The starting design is a 78-residue minibinder that lays two helices and an acidic tail against its target, a SnoaL-like domain-containing protein from Xylariales. All structures and binding effects here are computed, not measured.

Target sequence: MAAPQETSSSLAQKKLKTREFYQSYLDACNDQDWDRMQQFYALPHVLVDGEPRTPSQLIERAKSMVAGFADWRLEIWHFAVDGDLIYVHLKLGGTHTAAFHGVEPTGRRVDTTEFALYRLVDGKFVEIWPMLNMEAVMSQIQ

Starting binder sequence: DDDDDDEDEERMRRRMRLMRFLSEMLERAEKFLARTPDDDDDDDVPFLRILKNYLKKKMRQLKRFPDDDDDSDDDFFF

The two are predicted to dock like this:
Amino acid sequence: MAAPQETSSSLAQKKLKTREFYQSYLDACNDQDWDRMQQFYALPHVLVDGEPRTPSQLIERAKSMVAGFADWRLEIWHFAVDGDLIYVHLKLGGTHTAAFHGVEPTGRRVDTTEFALYRLVDGKFVEIWPMLNMEAVMSQIQ
Amino acid sequence: DDDDDDEDEERMRRRMRLMRFLSEMLERAEKFLARTPDDDDDDDVPFLRILKNYLKKKMRQLKRFPDDDDDSDDDFFF
């Protein structure tokens, strides 16, 4: 009894627990709570596309996004866990209310999706592979 | 002026690290799919197939245009 339940049940519990943890990260992002958000990143750095980035550098990128889109928001669309890896498909968007990547505010709405992969170790993101298609964002504010 | 080659080597090493990470991610997604039963009630299986195909496309693009795809540092997940 215990062994078969532990195999199936513990994978389902791990997925549920990991999804709840990831949702708390998105809650910090959506609240623009930079202090809470940076607590999710490993020290001294996170590998982003294989390049070391400090938590402060990651927060600066997030601030740059919300500077153009003050209501920028992320939502889980699909979620999967394999060992220490999180695979997520996000719905995300916002309203273009300030200059962003050389484009003056248009008031236009951006709605798009992104794949993102994370390696989670001891409650911290140690690696991130963000796959936002910036061309999709920019085409919606032209 | 032999020092200018160091920047080109660094760019190449970074591209190789990215290709290695994408290859690892693809391999793990394929193994995950192989051990996960195909079930219409599990939206994660269709998602992982779409993700797998996206990773393959990304790797082909990096092989074809290695110098032009270094703008991925501007990609933002939040």
């Amino acid at each position: 009894m215990a062994a078969p339940q532990e195999t199936s049940s513990s994978l389902a519990q791990k997925k549920l627990k990991t999804r709840e943890f990831y949702q708390s990260y998105l809650d910090a992002c959506n609240d623009q709570d930079w202090d809470r958000m940076q607590q999710f990143y490993a020290l001294p750095h996170v590998l982003v596309d294989g390049e070391p980035r400090t938590p402060s550098q990651l927060i600066e990128r997030a601030k740059s996004m919300v500077a153009g889109f003050a209501d920028w928001r992320l939502e889980i669309w699909h979620f999967a866990v394999d060992g220490d890896l999180i695979y997520v498909h996000l719905k995300l968007g916002g309203t273009h209310t300030a200059a962003f990547h050389g484009v003056e505010p248009t008031g236009r709405r951006v709605d798009t999706t992104e794949f993102a992969l994370y390696r989670l170790v001891d409650g911290k993101f140690v690696e991130i592979w963000p796959m936002l298609n910036m061309e999709a964002v920019m085409s919606q504010i032209q | 002026d032999d020092d200018d080659d160091d920047e080109d080597e660094e760019r190449m090493r970074r591209r190789m690290r990215l290709m290695r990470f994408l290859s690892e991610m693809l391999e793990r997604a394929e193994k995950f799919l192989a051990r996960t039963p195909d079930d219409d009630d599990d939206d994660d299986v269709p998602f992982l197939r779409i993700l797998k195909n996206y990773l393959k496309k990304k790797m082909r693009q990096l092989k074809r245009f290695p110098d032009d795809d270094d703008d991925s540092d501007d990609d933002f997940f939040f």

In helix 1, binder F21 and M25 rest on target W129, while binder R28 and R35 form salt bridges with target D82. Helix 2 places F47, I50, L51 and Y54 against the target's strands, around target Y87 and F115. The tail ends in F76, F77 and F78, which reach the target's helices and loops. Each variant is built on the incumbent, the best design so far.

## Variant 1: both helices and the tail

As a result of F32→Y/D44→F/F47→A/F76→E, predicted affinity falls sharply. No reliable pose emerges. The mutations remove binder D44's salt bridge with target K15, strip binder F47's ring from the strands and put a charge where binder F76 met target M65 and M134. Any of these could contribute.

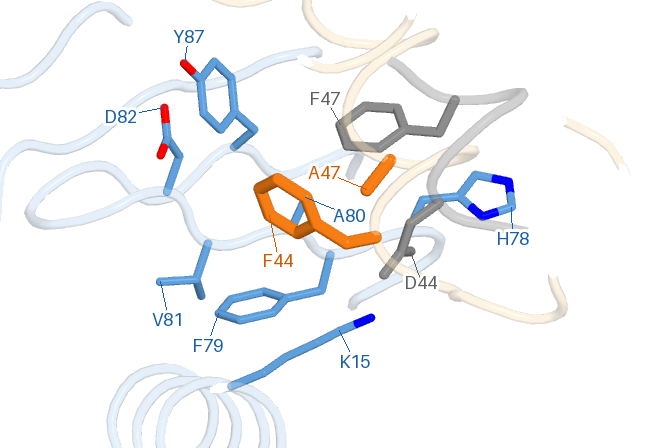
F47→A and D44→F overlaid on the earlier pose near target K15, A80 and Y87, with old side chains gray, new ones orange and target residues blue. Here and below, any dashes link polar atoms that lie close in one sampled model; only those that persist from model to model count as bonds in the text.

## Variant 2: the terminal residue

In the F78→I variant, predicted recognition of the target is essentially intact. Binder F78 packs among target C29, W34, A62, V66, W72 and L74, while isoleucine keeps only A62. The contacts do not explain why this costs so little. The incumbent stays.

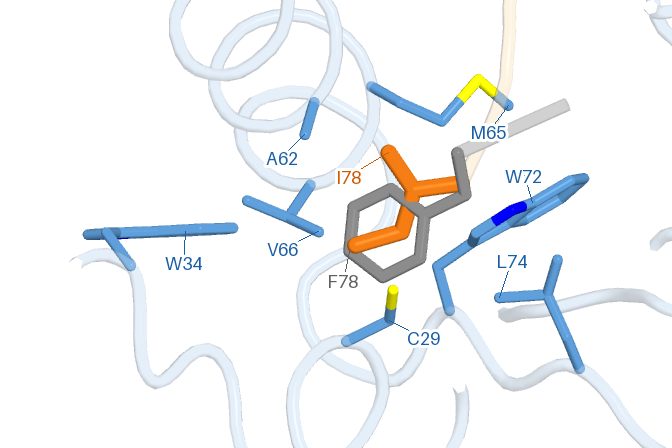
F78→I near target W34, A62 and W72.

## Variant 3: added glutamates

L18→E/D42→E gives a binder predicted to bind about as strongly as the incumbent. Binder E18 keeps leucine's contact with target D49 and adds W129, while position 42 loses a marginal contact with target K15. Position 18 seems not to need a hydrophobic residue. Neither mutation is kept.

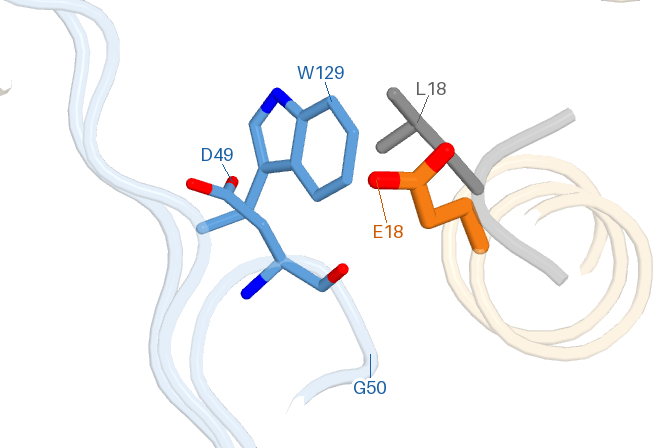
L18→E beside target D49 and W129.

## Variant 4: positions 28 and 77

The R28→H/F77→Y variant should bind more tightly than the incumbent, according to the prediction. The pose shifts. Binder H28 still packs on target L85, giving up arginine's salt bridges with target D82 and D84 but also its like-charge approach to R119. Binder Y77 leaves target P130, packs on M65 and M134, and hydrogen-bonds to R61 and H101. Either change could help, and both are carried forward.

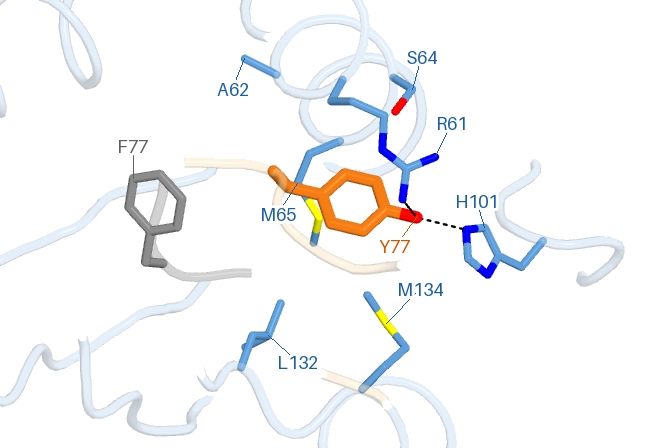
F77→Y near target R61, M65 and H101, with the old binder overlaid on the new pose.

## Variant 5: positions 32 and 71

With F32→M/D71→E, predicted affinity decreases. Binder F32 now covers target A80, V81, D82 and Y87, whereas methionine reaches only D82. Position 71 has no stable contact either way, so the lost ring is the likelier cause, despite new polar contacts from helix 1. The incumbent stays.

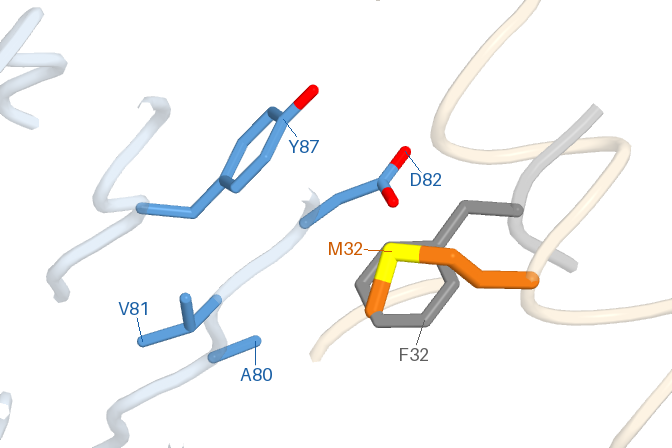
F32→M beside target A80, D82 and Y87.

## Variant 6: two tail positions

In the D71→V/F76→Y variant, modelled recognition is about the same. Binder Y76 keeps target P130 and trades V48, L58 and I128 for L132, while binder V71 stays unengaged. Binder F21 gains target P130 and M131, and binder E24 hydrogen-bonds to target W129. The exchanges may offset each other, and neither mutation is kept.

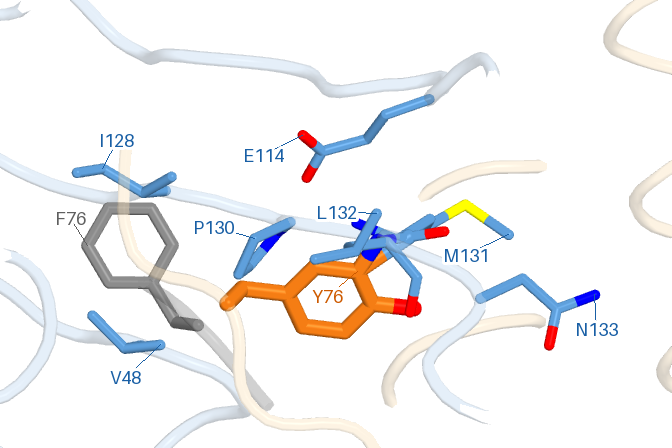
F76→Y near target V48, P130 and L132.

## Variant 7: positions 35 and 44

R35→Y/D44→I yields a binder predicted to bind more weakly than the incumbent. Both salt bridges go, binder R35's with target D82 and binder D44's with target K15. Tyrosine finds no lasting partner and isoleucine only grazes the surface, suggesting that charge suits at least one of these sites. The pair is dropped.

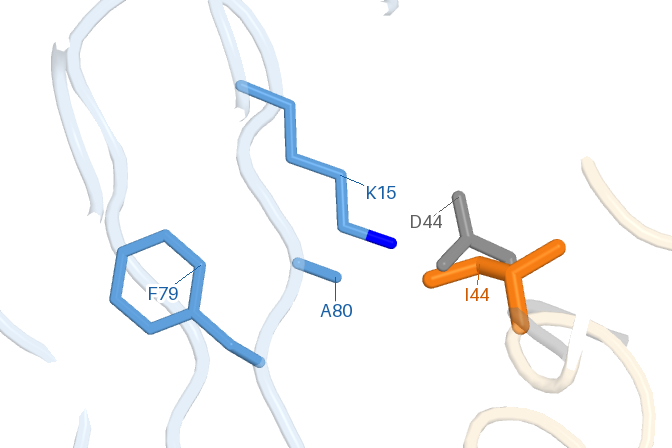
D44→I beside target K15, F79 and A80.

## Variant 8: both helices and position 71

The M25→L/F47→S/I50→V/D71→E variant is expected to bind far less tightly than the incumbent. It cannot be placed with confidence. Binder M25 had packed on target L117, and binder F47 and I50 on target F115. Shrinking both helix 2 side chains plausibly leaves that hydrophobic patch uncovered, though no mutation is isolated. All are discarded.

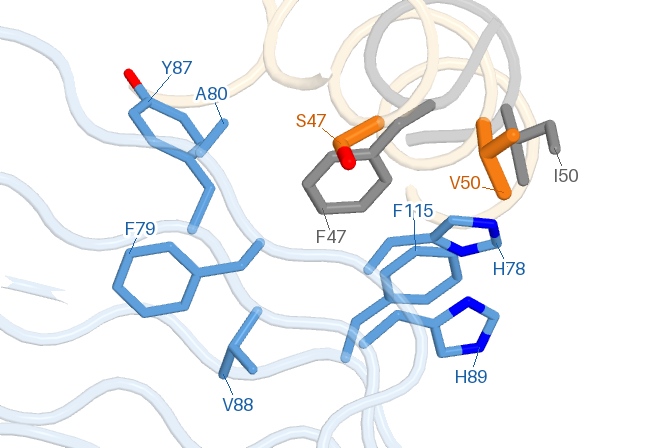
F47→S and I50→V overlaid on the earlier pose near target Y87, H89 and F115.

## Variant 9: two alanines

As a result of R17→A/D73→A, computed affinity decreases. Binder R17 loses its packing and salt bridge with target E51. Binder A73 gains packing and a backbone hydrogen bond with target D49, which seemingly cannot compensate. The incumbent stays.

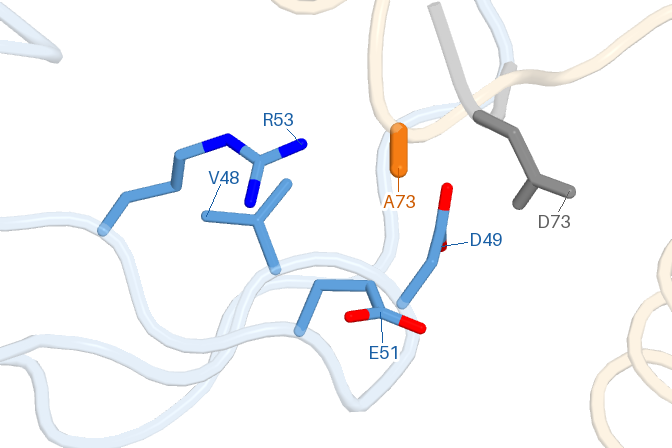
D73→A near target D49, E51 and R53.

## Variant 10: alanine at 47

In the F47→A variant, predicted recognition is far poorer. Binder F47 spans target H78, F79, A80, Y87, V88, H89 and F115, and with only a methyl group there, no dependable pose remains. This lone mutation points to the ring as an anchor, and would suffice to account for variant 1. F47 stays.

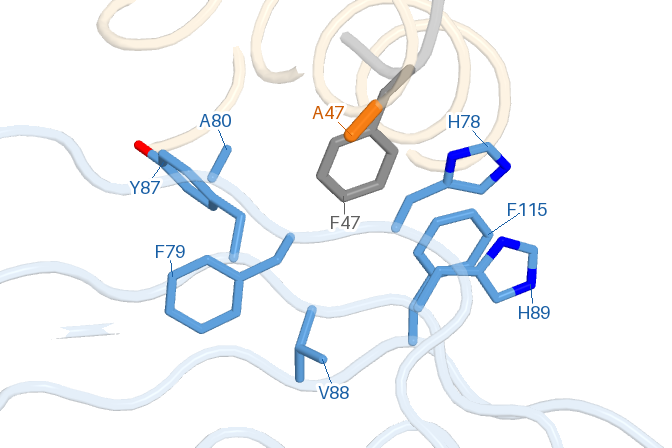
F47→A against target H78, Y87 and F115.

## Variant 11: asparagine at 47

F47→N gives a binder predicted to bind much more weakly than the incumbent. The pose is again uncertain. Asparagine is larger than alanine, but its polar amide is probably a poor substitute for a broad nonpolar face among the target's aromatic residues. It is rejected.

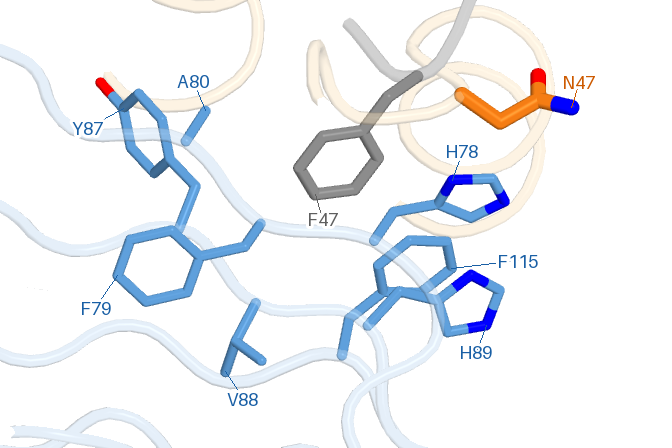
F47→N against target Y87, H89 and F115.

## Variant 12: position 14

The R14→I variant is expected to bind far less tightly than the incumbent. No convincing pose is found, although binder R14 has no persistent target contact in the incumbent. The contacts leave this result unexplained, and arginine stays.

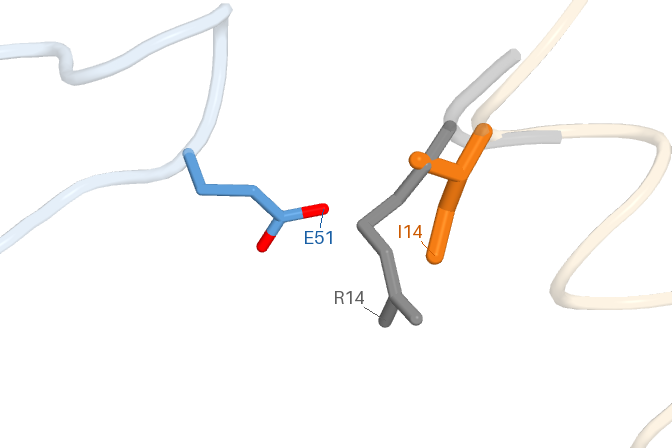
R14→I overlaid on the earlier pose near target E51.

## Variant 13: positions 42 and 47

With D42→P/F47→Y, predicted affinity drops steeply. The binder has no reliable placement. Proline removes binder D42's salt bridge with target K15 and constrains the loop before helix 2, while tyrosine adds a hydroxyl to the closely packed ring. Either could be responsible, and both are dropped.

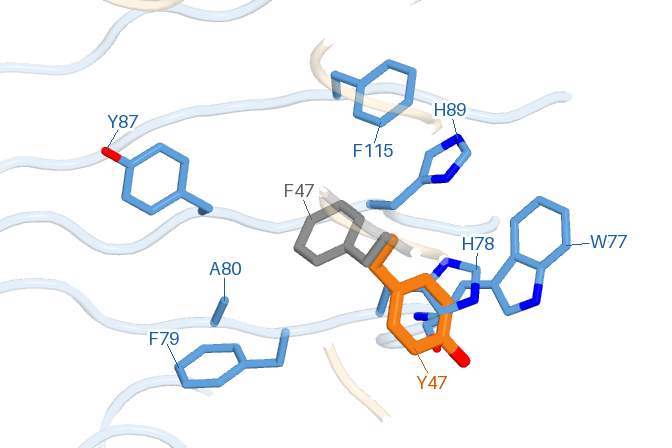
F47→Y overlaid on the earlier pose near target H78, Y87 and H89.

## Variant 14: position 18

In the L18→K variant, predicted recognition is better. Neither side chain holds a stable target contact here. Binder F21 gains target P130 and M131, and binder E24 bonds to target W129, but variant 6 shows the same gains without benefit. Lysine may instead be favored by the negative charge of nearby target D49. This becomes the incumbent.

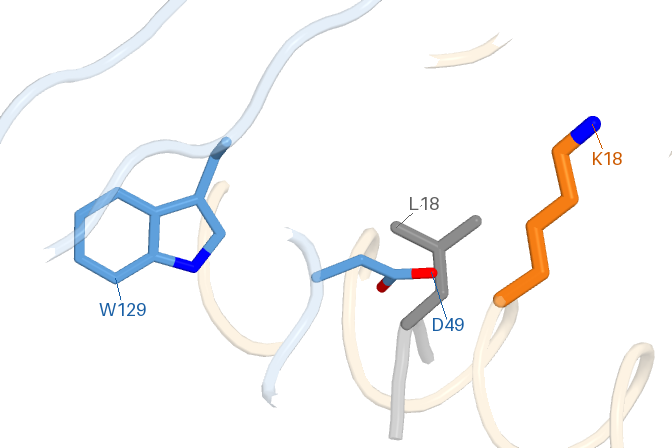
L18→K near target D49 and W129.

## Variant 15: four aspartates

D44→E/D71→E/D73→E/D74→N gives a binder predicted to bind about as strongly as the incumbent. Binder E44 keeps the salt bridge with target K15, packs on A80 and hydrogen-bonds to the V81 backbone, so either acid appears to serve. The mutated tail residues at most brush the target. None is kept.

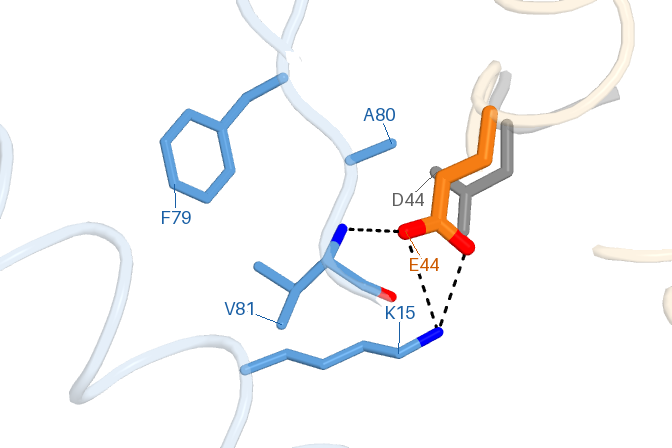
D44→E beside target K15, A80 and V81.

## Variant 16: leucine at 47

The F47→L variant is expected to bind less tightly than the incumbent. Binder L47 holds target H78, F79, Y87, H89 and F115 but misses A80 and V88. The loss is milder than with alanine or asparagine, suggesting that hydrophobic bulk does part of the job and the flat ring fits better. F47 stays.

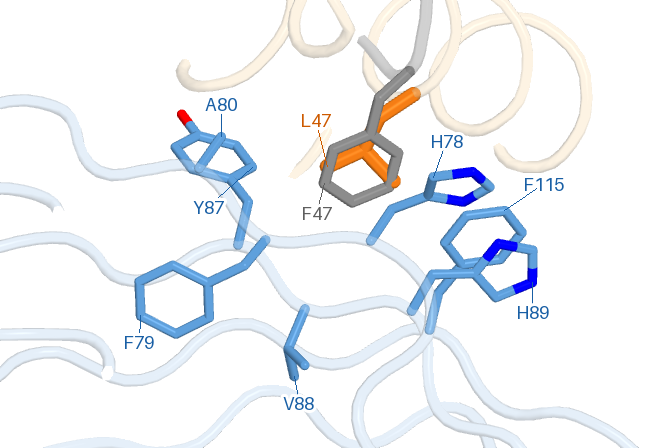
F47→L against target A80, Y87 and V88.

## Variant 17: positions 47 and 78

As a result of F47→G/F78→L, modelled affinity falls sharply. Binder G47 only skims target H78 and F115, and binder L78 leaves the pocket around target W34 and W72, just brushing M37. Earlier single mutations make position 47 the likelier cause, especially as glycine also tends to destabilize helices. Both are discarded.

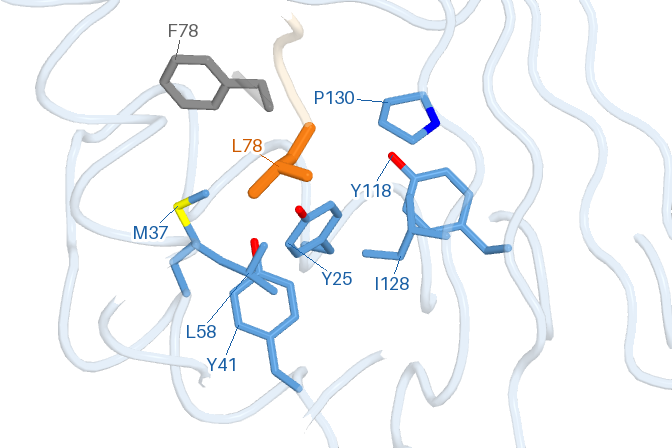
F78→L near target Y25, M37 and L58.

## Variant 18: positions 51 and 76

In the L51→M/F76→Y variant, predicted recognition is better. The pose shifts. Binder M51 keeps target Y87 and F115 and also reaches L117, while binder Y76 exchanges a hydrophobic site around target L58 and P130 for packing on R61. Binder R14 gains a salt bridge with target E51. Methionine's flexible reach may help, since F76→Y brought no gain in variant 6, but it is not tested alone. Both are carried forward.

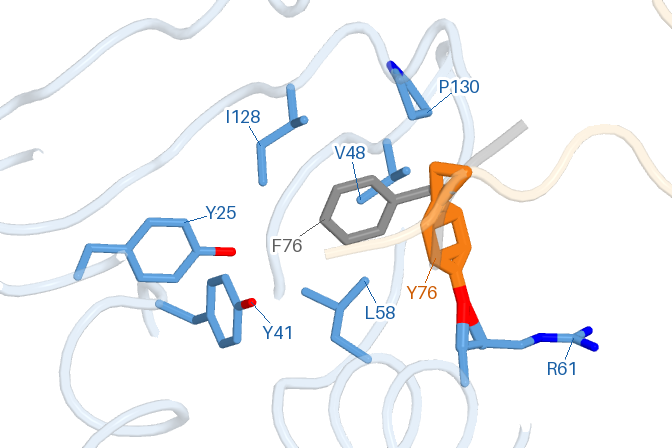
F76→Y near target L58, R61 and P130.

## Variant 19: helices and tail together

F21→A/D43→E/S72→L/Y77→F yields a binder predicted to bind more strongly than the incumbent. The pose moves again. Binder A21 gives up the ring's packing around target L117 and W129 and touches D49, while binder E43 grazes target H78. Binder L72 packs on target M134 and M138, where serine was unengaged, and binder F77 swaps target R61 for L58 and P130. The tail's new hydrophobic contacts may drive the gain, but none is isolated. All four mutations are kept.

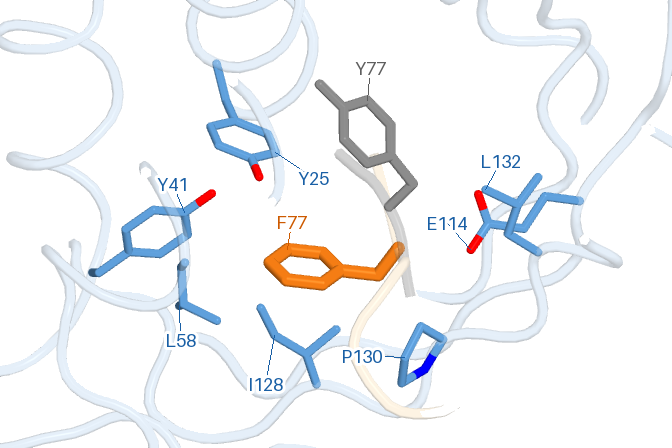
Y77→F near target L58, P130 and L132.

## The resulting design

Variant 19 is the best overall, with a confidently modelled interface and far better predicted binding than the start. It carries L18→K/F21→A/R28→H/D43→E/L51→M/S72→L/F76→Y, with position 77 back to phenylalanine.

Final binder sequence: DDDDDDEDEERMRRRMRKMRALSEMLEHAEKFLARTPDDDDDEDVPFLRIMKNYLKKKMRQLKRFPDDDDDLDDDYFF

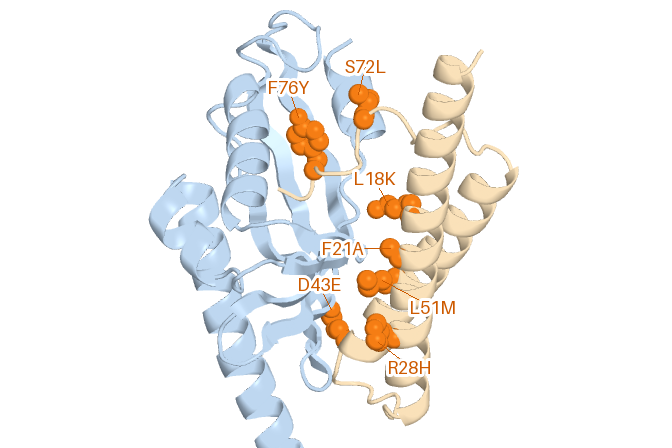
The final complex, with the target pale blue, the binder pale orange and side chains that differ from the start as orange spheres.

## What this target wants

Above all, the predictions favor phenylalanine at binder position 47, on the strand surface around target Y87, H89 and F115. Leucine is predicted to weaken binding, and alanine or asparagine to weaken it greatly. Binder M25, F32, M51 and Y54 extend the nonpolar cover, and the ring at 32 appears worth keeping.

Around that core, the models favor complementary charge: an acid at binder 44 for target K15, arginine at binder 35 for target D82, and lysine at binder 18, which forms a salt bridge with target D49 in the final pose. Removing binder R14 or R17 looks risky, though the reason for R14 is unclear and R17 was only changed alongside another residue.

The tail appears more forgiving. The best model places binder L72 on target M134 and M138, Y76 on target M65 and H101, F77 on target L58 and P130, and F78 beside target W34 and W72, although isoleucine at 78 was tolerated in the starting design. The predictions favor hydrophobic or aromatic side chains at these sites, and argue against stripping the helices' salt bridges or putting a small or polar residue at 47.